A tyrosine on the N-terminal helix of branched-chain-amino-acid aminotransferase lies against a valine, a tryptophan and a glutamate of a 66-residue minibinder. The enzyme is the target, and the minibinder's three helices and connecting loops are the material for substitution. All structures and outcomes here come from computation, not experiment.

Target sequence: MATMDKVFSGYNERKVILDKKDNPFADGVAFIDGELVPLANARIPLLDEGFLHSDLTYDVPSVWDGRFFRLDDHFNRLEASCIKMRLKIPLPREEVKRTLLEMLAKSGIRDAFVELIVTRGMKGVRGNKPEDLLNNTLYLIVMP

Starting binder sequence: MKDYEEKSEEEKELVREAKSLFIDVALKQDIDEIGEAAGVLRWINYASPEEHEEYIELFKEELKKN

A model of the two together, with the target as the first chain:
Amino acid sequence: MATMDKVFSGYNERKVILDKKDNPFADGVAFIDGELVPLANARIPLLDEGFLHSDLTYDVPSVWDGRFFRLDDHFNRLEASCIKMRLKIPLPREEVKRTLLEMLAKSGIRDAFVELIVTRGMKGVRGNKPEDLLNNTLYLIVMP
Amino acid sequence: MKDYEEKSEEEKELVREAKSLFIDVALKQDIDEIGEAAGVLRWINYASPEEHEEYIELFKEELKKN
């Protein structure tokens, strides 16, 4: 990719400097309620059915030397598990990938485990209709 | 290198555009290389406005290819 060489060269010349500390996300990042937070500060509601009753499924892609390993296979397996449990991933796959890129960029982590977690979501206060079971929650974690 | 928080709003707009276009390129080409892609995204926060303008043009050209 000759046209992209300049961009990658710019990064490669500076990546040692970019790895400097003083980054609150350096030890991990969580995606919760549409926001990125340092992993040490991540909190979930107790009434999320994933915590309360283990009503969740997940998959754990990895990142090695800055590259995902078989990411689409992990999404396919997560989606199959979601179908089996009557869950839905509440964001399009492309948007999840964009979020994972930002989480890795914000942290600077190059060797990571990534948690893709789908829960049933918040416990209802009245009548549990079948369609209420599809108001699901996505949590993402990037950790070294 | 100027931290993102120190950039003007005009400079921040260039950062956001460059990052958005680069993510599009990365997703189109090979998601398994996003570790290098994520490194480039981190670099873009620190690049100069002149570099951002050049990168934006390169990314747009890359996205036109099929």
């Amino acid at each position: 990719m000759a046209t992209m060489d300049k961009v990658f060269s710019g990064y490669n010349e500076r990546k040692v400097i970019l790895d400097k500390k003083d980054n609150p996300f350096a030890d991990g990042v969580a995606f919760i309620d549409g926001e990125l937070v340092p992993l040490a500060n991540a909190r979930i509601p107790l009434l999320d059915e994933g915590f309360l009753h283990s009503d969740l499924t997940y998959d754990v892609p990895s990142v090695w030397d800055g590259r995902f390993f078989r990411l689409d296979d992990h999404f396919n397996r997560l989606e199959a598990s979601c179908i089996k449990m009557r869950l839905k991933i509440p964001l399009p796959r492309e948007e999840v990938k964009r979020t994972l890129l930002e989480m890795l960029a914000k942290s600077g982590i190059r060797d990571a485990f990534v948690e893709l977690i789908v829960t049933r979501g918040m416990k209802g206060v009245r009548g549990n209709k079948p369609e209420d079971l599809l108001n699901n929650t996505l949590y993402l974690i990037v950790m070294p | 290198m100027k931290d993102y928080e120190e950039k003007s709003e005009e400079e921040k707009e260039l950062v956001r555009e460059a990052k958005s276009l680069f993510i599009d390129v990365a997703l189109k080409q090979d998601i398994d290389e996003i570790g290098e892609a994520a490194g480039v995204l981190r670099w873009i926060n620190y690049a100069s406005p002149e570099e951002h303008e050049e990168y934006i043009e390169l990314f747009k050209e890359e996205l036109k290819k099929n």

Each mutant is built on and compared with the baseline, the best design so far. Substitutions are always in the binder.

## Mutant 1

Q: Binder K19 in helix 1 forms a salt bridge with target E102, and L41 in helix 2 rests on target L101 and A105. Is K19->Y + L41->S positive, negative or null for predicted affinity?

A: Strongly negative, most likely. No reliable pose emerges. Tyrosine gives up the charge pair and serine removes hydrophobic bulk, so either could be responsible.

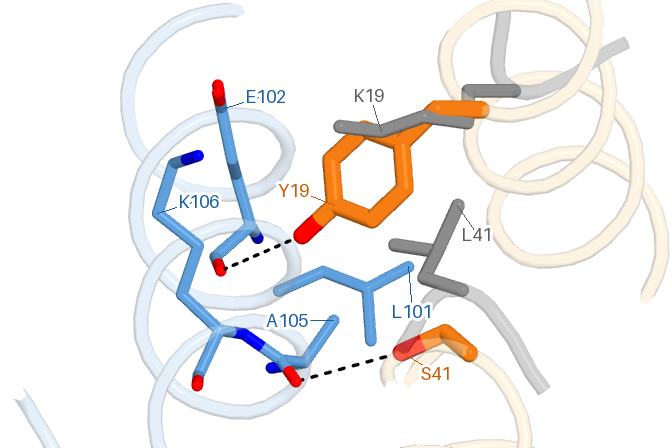
K19->Y + L41->S near target L101, E102 and A105, with old side chains gray, new ones orange and target residues blue. Here and below, any dashes link polar atoms that lie close in one sampled model; the text goes by what most predictions agree on, which may be fewer bonds.

## Mutant 2

Q: Binder G35, in the loop before helix 2, only grazes target G66 and R67. Is G35->M a favourable change for binding?

A: No, it is predicted to be highly unfavourable. The complex cannot be modelled with confidence. Methionine may crowd the site, or the loop may need backbone angles that glycine adopts most easily.

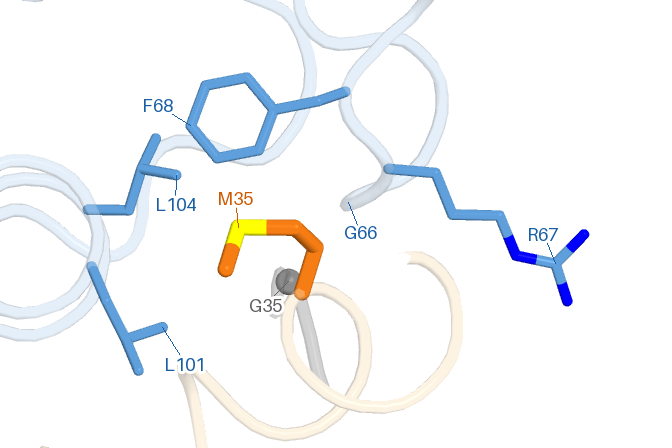
G35->M with target G66, R67 and F68.

## Mutant 3

Q: Binder E33, in the same loop, lightly brushes target R67. What happens to affinity when E33->P is introduced?

A: Predicted affinity falls, and the binder's placement becomes uncertain. So faint a contact explains little, though losing a negative charge near an arginine could matter.

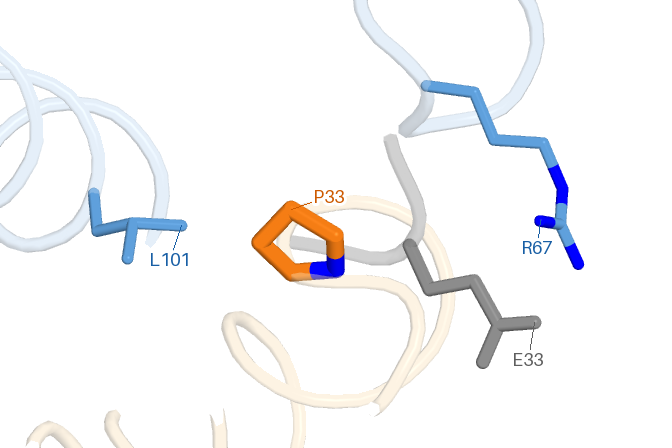
E33->P with target R67 and L101.

## Mutant 4

Q: Binder E62 in helix 3 hydrogen-bonds to target T3. E62->I: keep or toss, binding-wise?

A: Toss; modelled binding worsens. There is no dependable pose to inspect, but isoleucine's side chain cannot hydrogen-bond, and this spot near the target's N-terminus may prefer glutamate's length and charge.

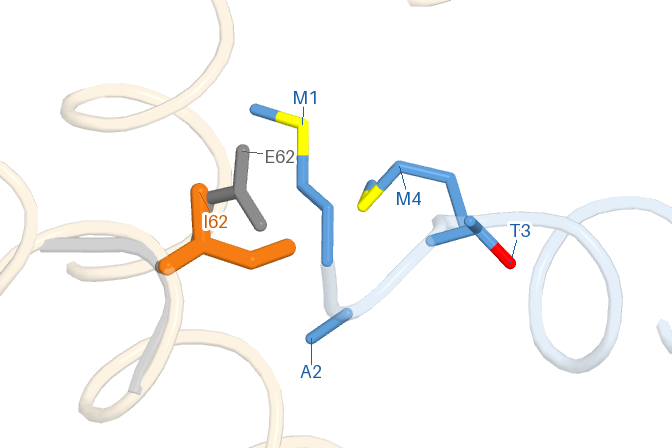
E62->I with target M1, A2, T3 and M4.

## Mutant 5

Q: Binder E33 has just its marginal contact with target R67. Should E33->S be considered a downgrade from the baseline?

A: Yes, a predicted downgrade, again without a trustworthy pose. Flexible serine and rigid proline both fall short, which points to the loss of glutamate more than to either replacement.

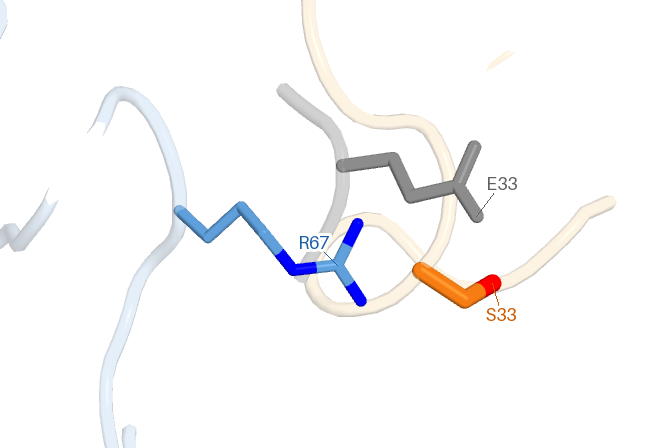
E33->S with target R67.

## Mutant 6

Q: Binder L27 in helix 1 lies along target E94, K97 and R98, while L41 covers target L101 and A105. L27->I + L41->K would impair recognition of the target: true?

A: True, recognition is expected to suffer badly. No convincing pose is found. Lysine brings charge to a hydrophobic patch, and both mutants lacking L41 fare poorly. Each carries another substitution, however, so the blame is unsettled.

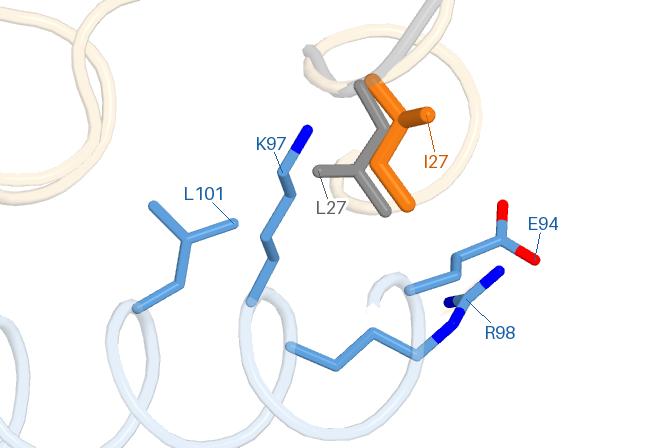
L27->I near target E94, K97 and R98, with the mutant laid onto the earlier design's pose.

## Mutant 7

Q: Binder E54 in helix 3 leans on target K6 and forms a salt bridge with it. How does E54->N rate for affinity: positive, negative or null?

A: Positive, the prediction suggests, and it enters the baseline. N54 makes no lasting target contact. Binder E36 gains target G66, and binder V40 shifts from target Y11 to V7. These contacts do not clearly explain the gain, but the salt bridge seems dispensable, as solvent-exposed ones often are.

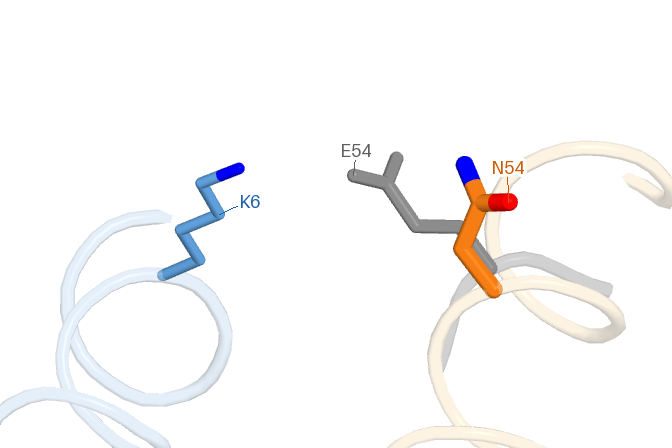
E54->N with target K6.

## Mutant 8

Q: In this baseline, binder M1 rests against target I17. Could M1->H be called favourable for binding?

A: No, the computed effect is very unfavourable, and the pose is unresolved. Histidine's polar ring may suit this greasy surface less than flexible methionine, though that hardly accounts for so large a loss.

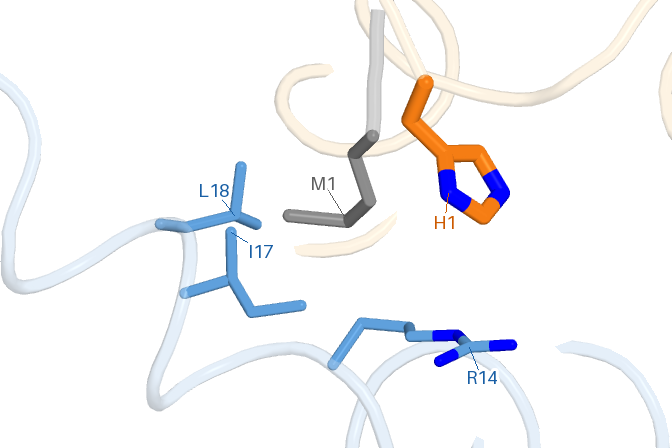
Binder M1->H with target R14, I17 and L18.

## Mutant 9

Q: Binder loop residue D32 touches target F68 and hydrogen-bonds to the backbone of target R70 and L71. What does D32->Y do to affinity?

A: Predicted affinity falls steeply, with no credible pose. A small carboxylate is well suited to backbone NH groups, and the loop as it stands may be unable to accommodate a bulky ring in its place.

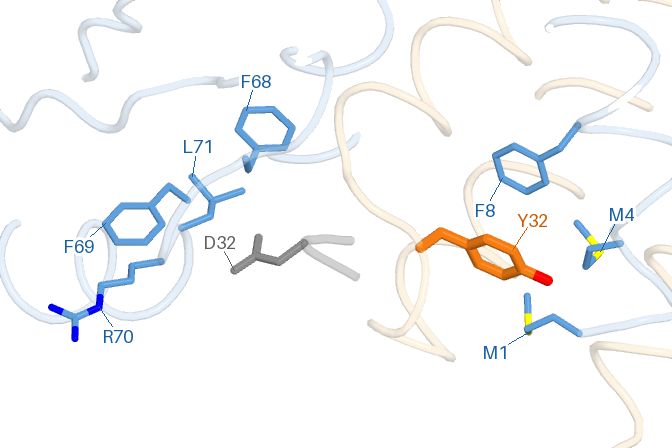
D32->Y near target F68, R70 and L71, with the mutant laid onto the earlier design's pose.

## Mutant 10

Q: Binder I23 in helix 1 contacts target R98 and L101, and L58 in helix 3 contacts target T3. Keep or toss I23->L + L58->I?

A: Keep; predicted binding improves, and both join the baseline. L23 retains only target L101, while I58 spreads across target A2, T3, M4 and V7. Binder A37 also reaches target L101. A better hydrophobic fit is plausible, but neither substitution can be credited alone.

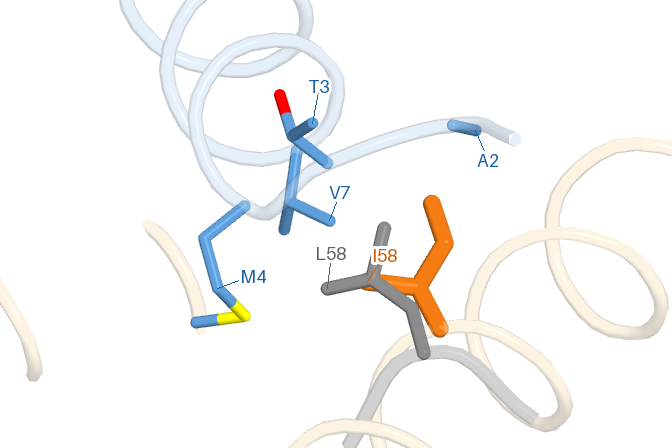
L58->I with target A2, T3, M4 and V7.

## Mutant 11

Q: Binder loop residue I31 nestles among target F68, L71, K97 and L101. Is I31->L a downgrade?

A: No, a modelled upgrade, and it is carried forward. L31 has the same partners, while binder D3 gains a salt bridge to target K21 and binder D32 moves from target F68 to F69. Branching farther from the backbone may let the loop settle better into this largely hydrophobic pocket.

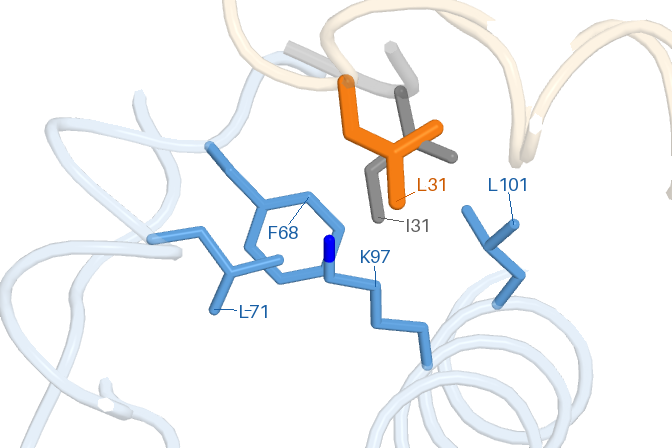
I31->L with target F68, L71, K97 and L101.

## Mutant 12

Q: Binder R42 in helix 2 hydrogen-bonds to the backbone of target L18 and A105 and lies against target A105 and G108. True or false: R42->K would impair recognition?

A: True, and severely so in the prediction. K42 still bonds to L18 and touches A105, but loses the A105 hydrogen bond and the G108 contact. Charge alone seems insufficient: arginine's broad guanidinium group can bridge separate backbone carbonyls more readily than lysine's amine.

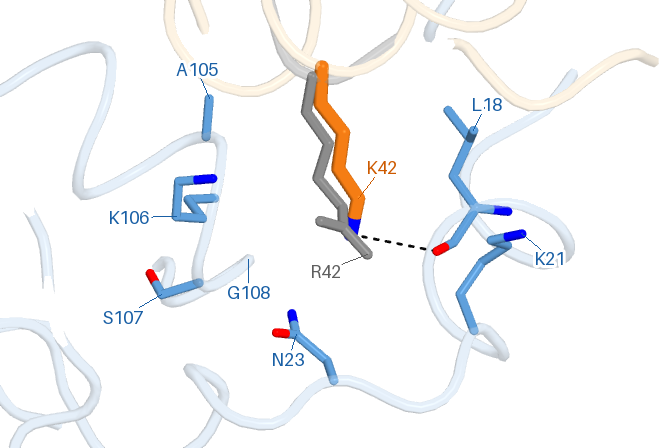
R42->K with target L18, A105 and G108.

## Mutant 13

Q: Binder D32 now touches target F69 and still bonds to the backbone of target R70 and L71. On this baseline, is D32->Y positive, negative or null?

A: Negative, most likely. Y32 sits against target F68, L71, K97 and L101, makes a main-chain hydrogen bond with F68, and bonds to the K97 backbone. However, binder L31 loses F68, and binder E36 comes close to target D65. Competition for the pocket and repulsion between those acids may outweigh the ring's packing.

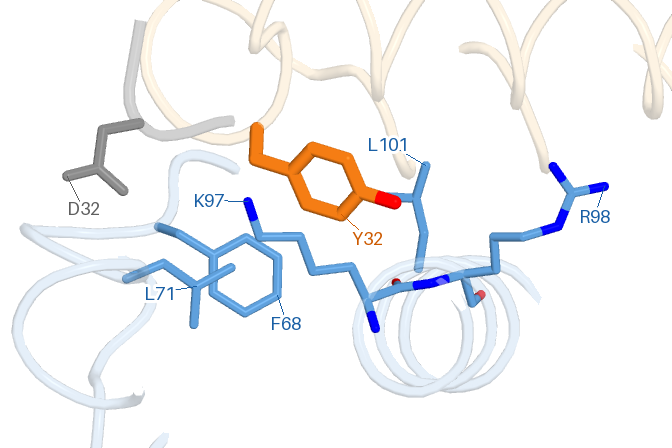
D32->Y with target F68, L71, K97 and L101, the old binder laid onto the new pose.

## Mutant 14

Q: Binder E62 now lies against target M4. Is E62->N favourable for binding?

A: No, it is computed to be unfavourable. N62 scarcely reaches target M1 and M4, and the salt bridge from binder D3 to target K21 disappears. Like isoleucine, asparagine is shorter than glutamate and uncharged, so reach or charge probably counts here.

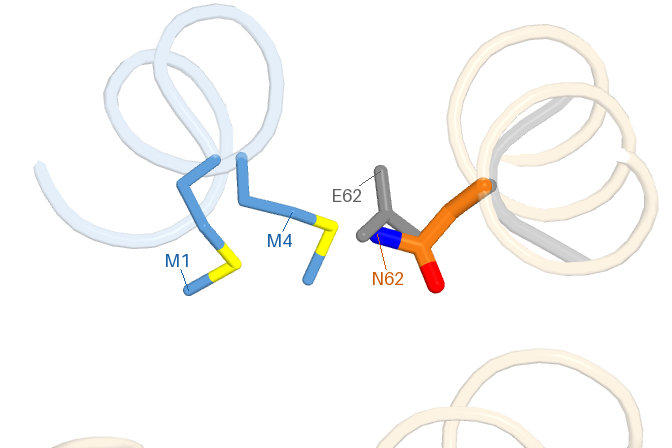
E62->N with target M1 and M4.

## Mutant 15

Q: Binder Y46 in helix 2 covers target L18 and K21. How does affinity respond to Y46->T?

A: It is predicted to drop sharply. T46 only skims L18. Binder R42 picks up L18 packing and a salt bridge with target D19, which apparently cannot replace a broad ring lying over leucine and the lysine's hydrocarbon stem.

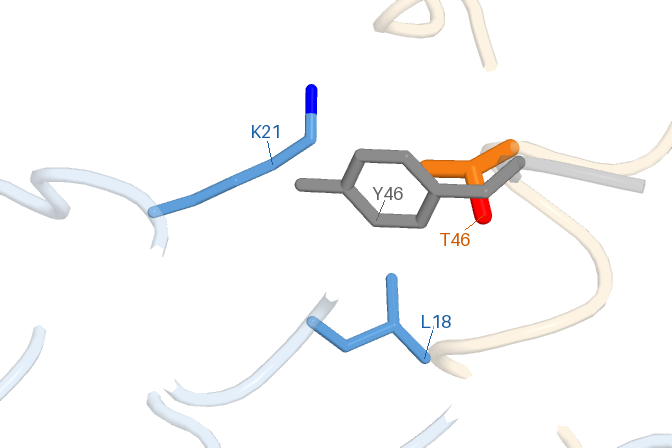
Y46->T with target L18 and K21.

## Mutant 16

Q: Binder D32 meets target F69 and the backbone of R70 and L71, while binder W43 in helix 2 spans target G10, Y11 and R14. D32->Y + W43->L: keep or toss?

A: Toss; modelled binding is much worse. Y32 again lodges by target F68, K97 and L101, and L43 keeps tryptophan's partners and adds target L18. Since D32->Y alone costs less on this baseline, W43->L probably adds harm. Leucine may cover the shallow surface over G10 less fully than a flat indole.

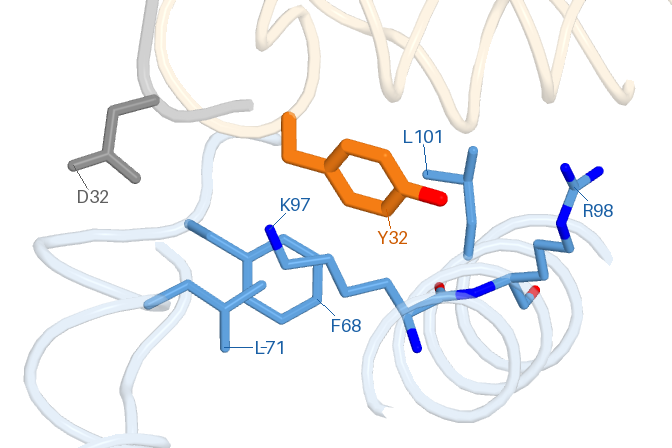
D32->Y with target F68, K97, R98 and L101, the old binder laid onto the new pose.

## Mutant 17

Q: In binder helix 2, G39 makes glancing contact with target Y11, and Y46 lies over target L18 and K21. Does G39->S + Y46->H count as a downgrade?

A: Yes, a large predicted downgrade. S39 presses against Y11 and hydrogen-bonds to target R110, and H46 keeps tyrosine's partners. Binder F22, V25 and L31 lose target F8, M4 and L71, respectively. Serine may push the helix outward, or histidine may be too small and polar; the effects cannot be separated.

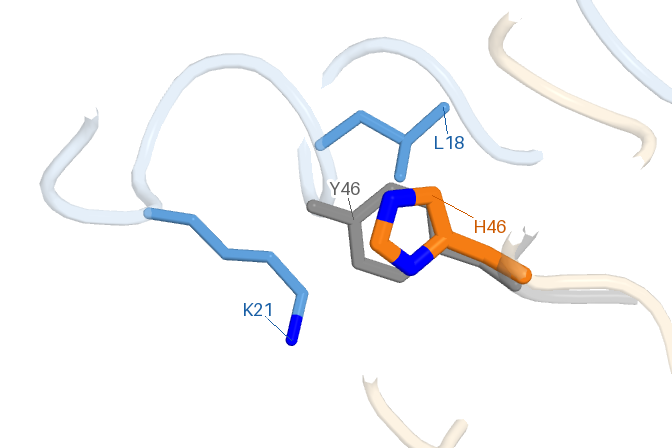
Y46->H with target L18 and K21.

## Mutant 18

Q: Binder D32 contacts target F69 and the backbone of R70 and L71, and nearby binder I34 touches target F8. Is it true that D32->Y + I34->N would impair recognition?

A: Not true; recognition is predicted to improve, and both are kept. Y32 fills the pocket of target F68, L71, K97 and L101, bonding to the backbone of F68, K97 and R98. N34 stays on F8. The binder's G35 backbone now hydrogen-bonds to target R110, and binder E36 to target N12.

Because D32->Y alone sets this same baseline back, I34->N makes the difference, perhaps by letting the loop rearrange around the ring. Its effect without tyrosine is unknown.

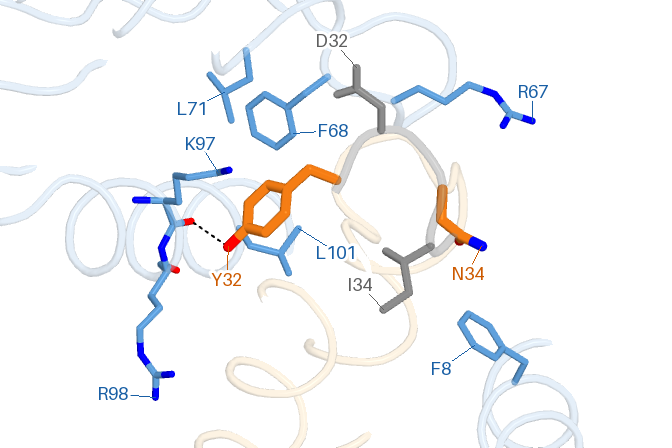
D32->Y + I34->N with target F8, F68, L71, K97, R98 and L101.

## What the target wants

The best design is mutant 18, which carries I23->L + I31->L + D32->Y + I34->N + E54->N + L58->I. Its interface is confidently modelled, and its predicted binding is far better than that of the start.

Final binder sequence: MKDYEEKSEEEKELVREAKSLFLDVALKQDLYENGEAAGVLRWINYASPEEHENYIEIFKEELKKN

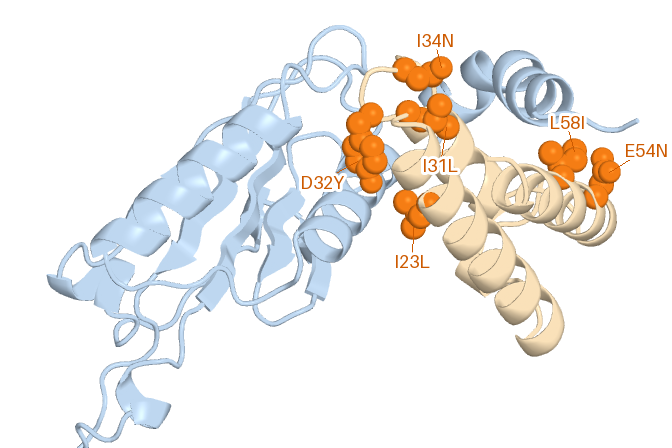
The final complex, with the target pale blue, the binder pale orange and side chains that differ from the start as orange spheres.

The predictions favour hydrophobic cover on two target surfaces. Binder F22, V40, I58 and F59 lie on the patch formed by target M4, V7, F8 and Y11, while binder L23, L27 and L41 line the target helix around R98 and L101. Large aromatics appear preferred at binder 43, over target G10, Y11 and R14, and at binder 46, over target L18 and K21.

Among polar positions, the models favour arginine at binder 42, for its reach to the target backbone, and glutamate at 33 and 62. Binder K19 and D24 pair with target E102 and R98, though neither is tested alone, while the salt bridge from binder 54 appears expendable.

The binder's central loop is best treated as a unit: tyrosine at 32 is favoured only alongside asparagine at 34, and leucine at 31 helps before that pair arrives. The predictions argue against tyrosine at 32 by itself, bulk at 35, histidine at 1, smaller side chains at 42, 43 or 46 and, less certainly, polar ones at 41.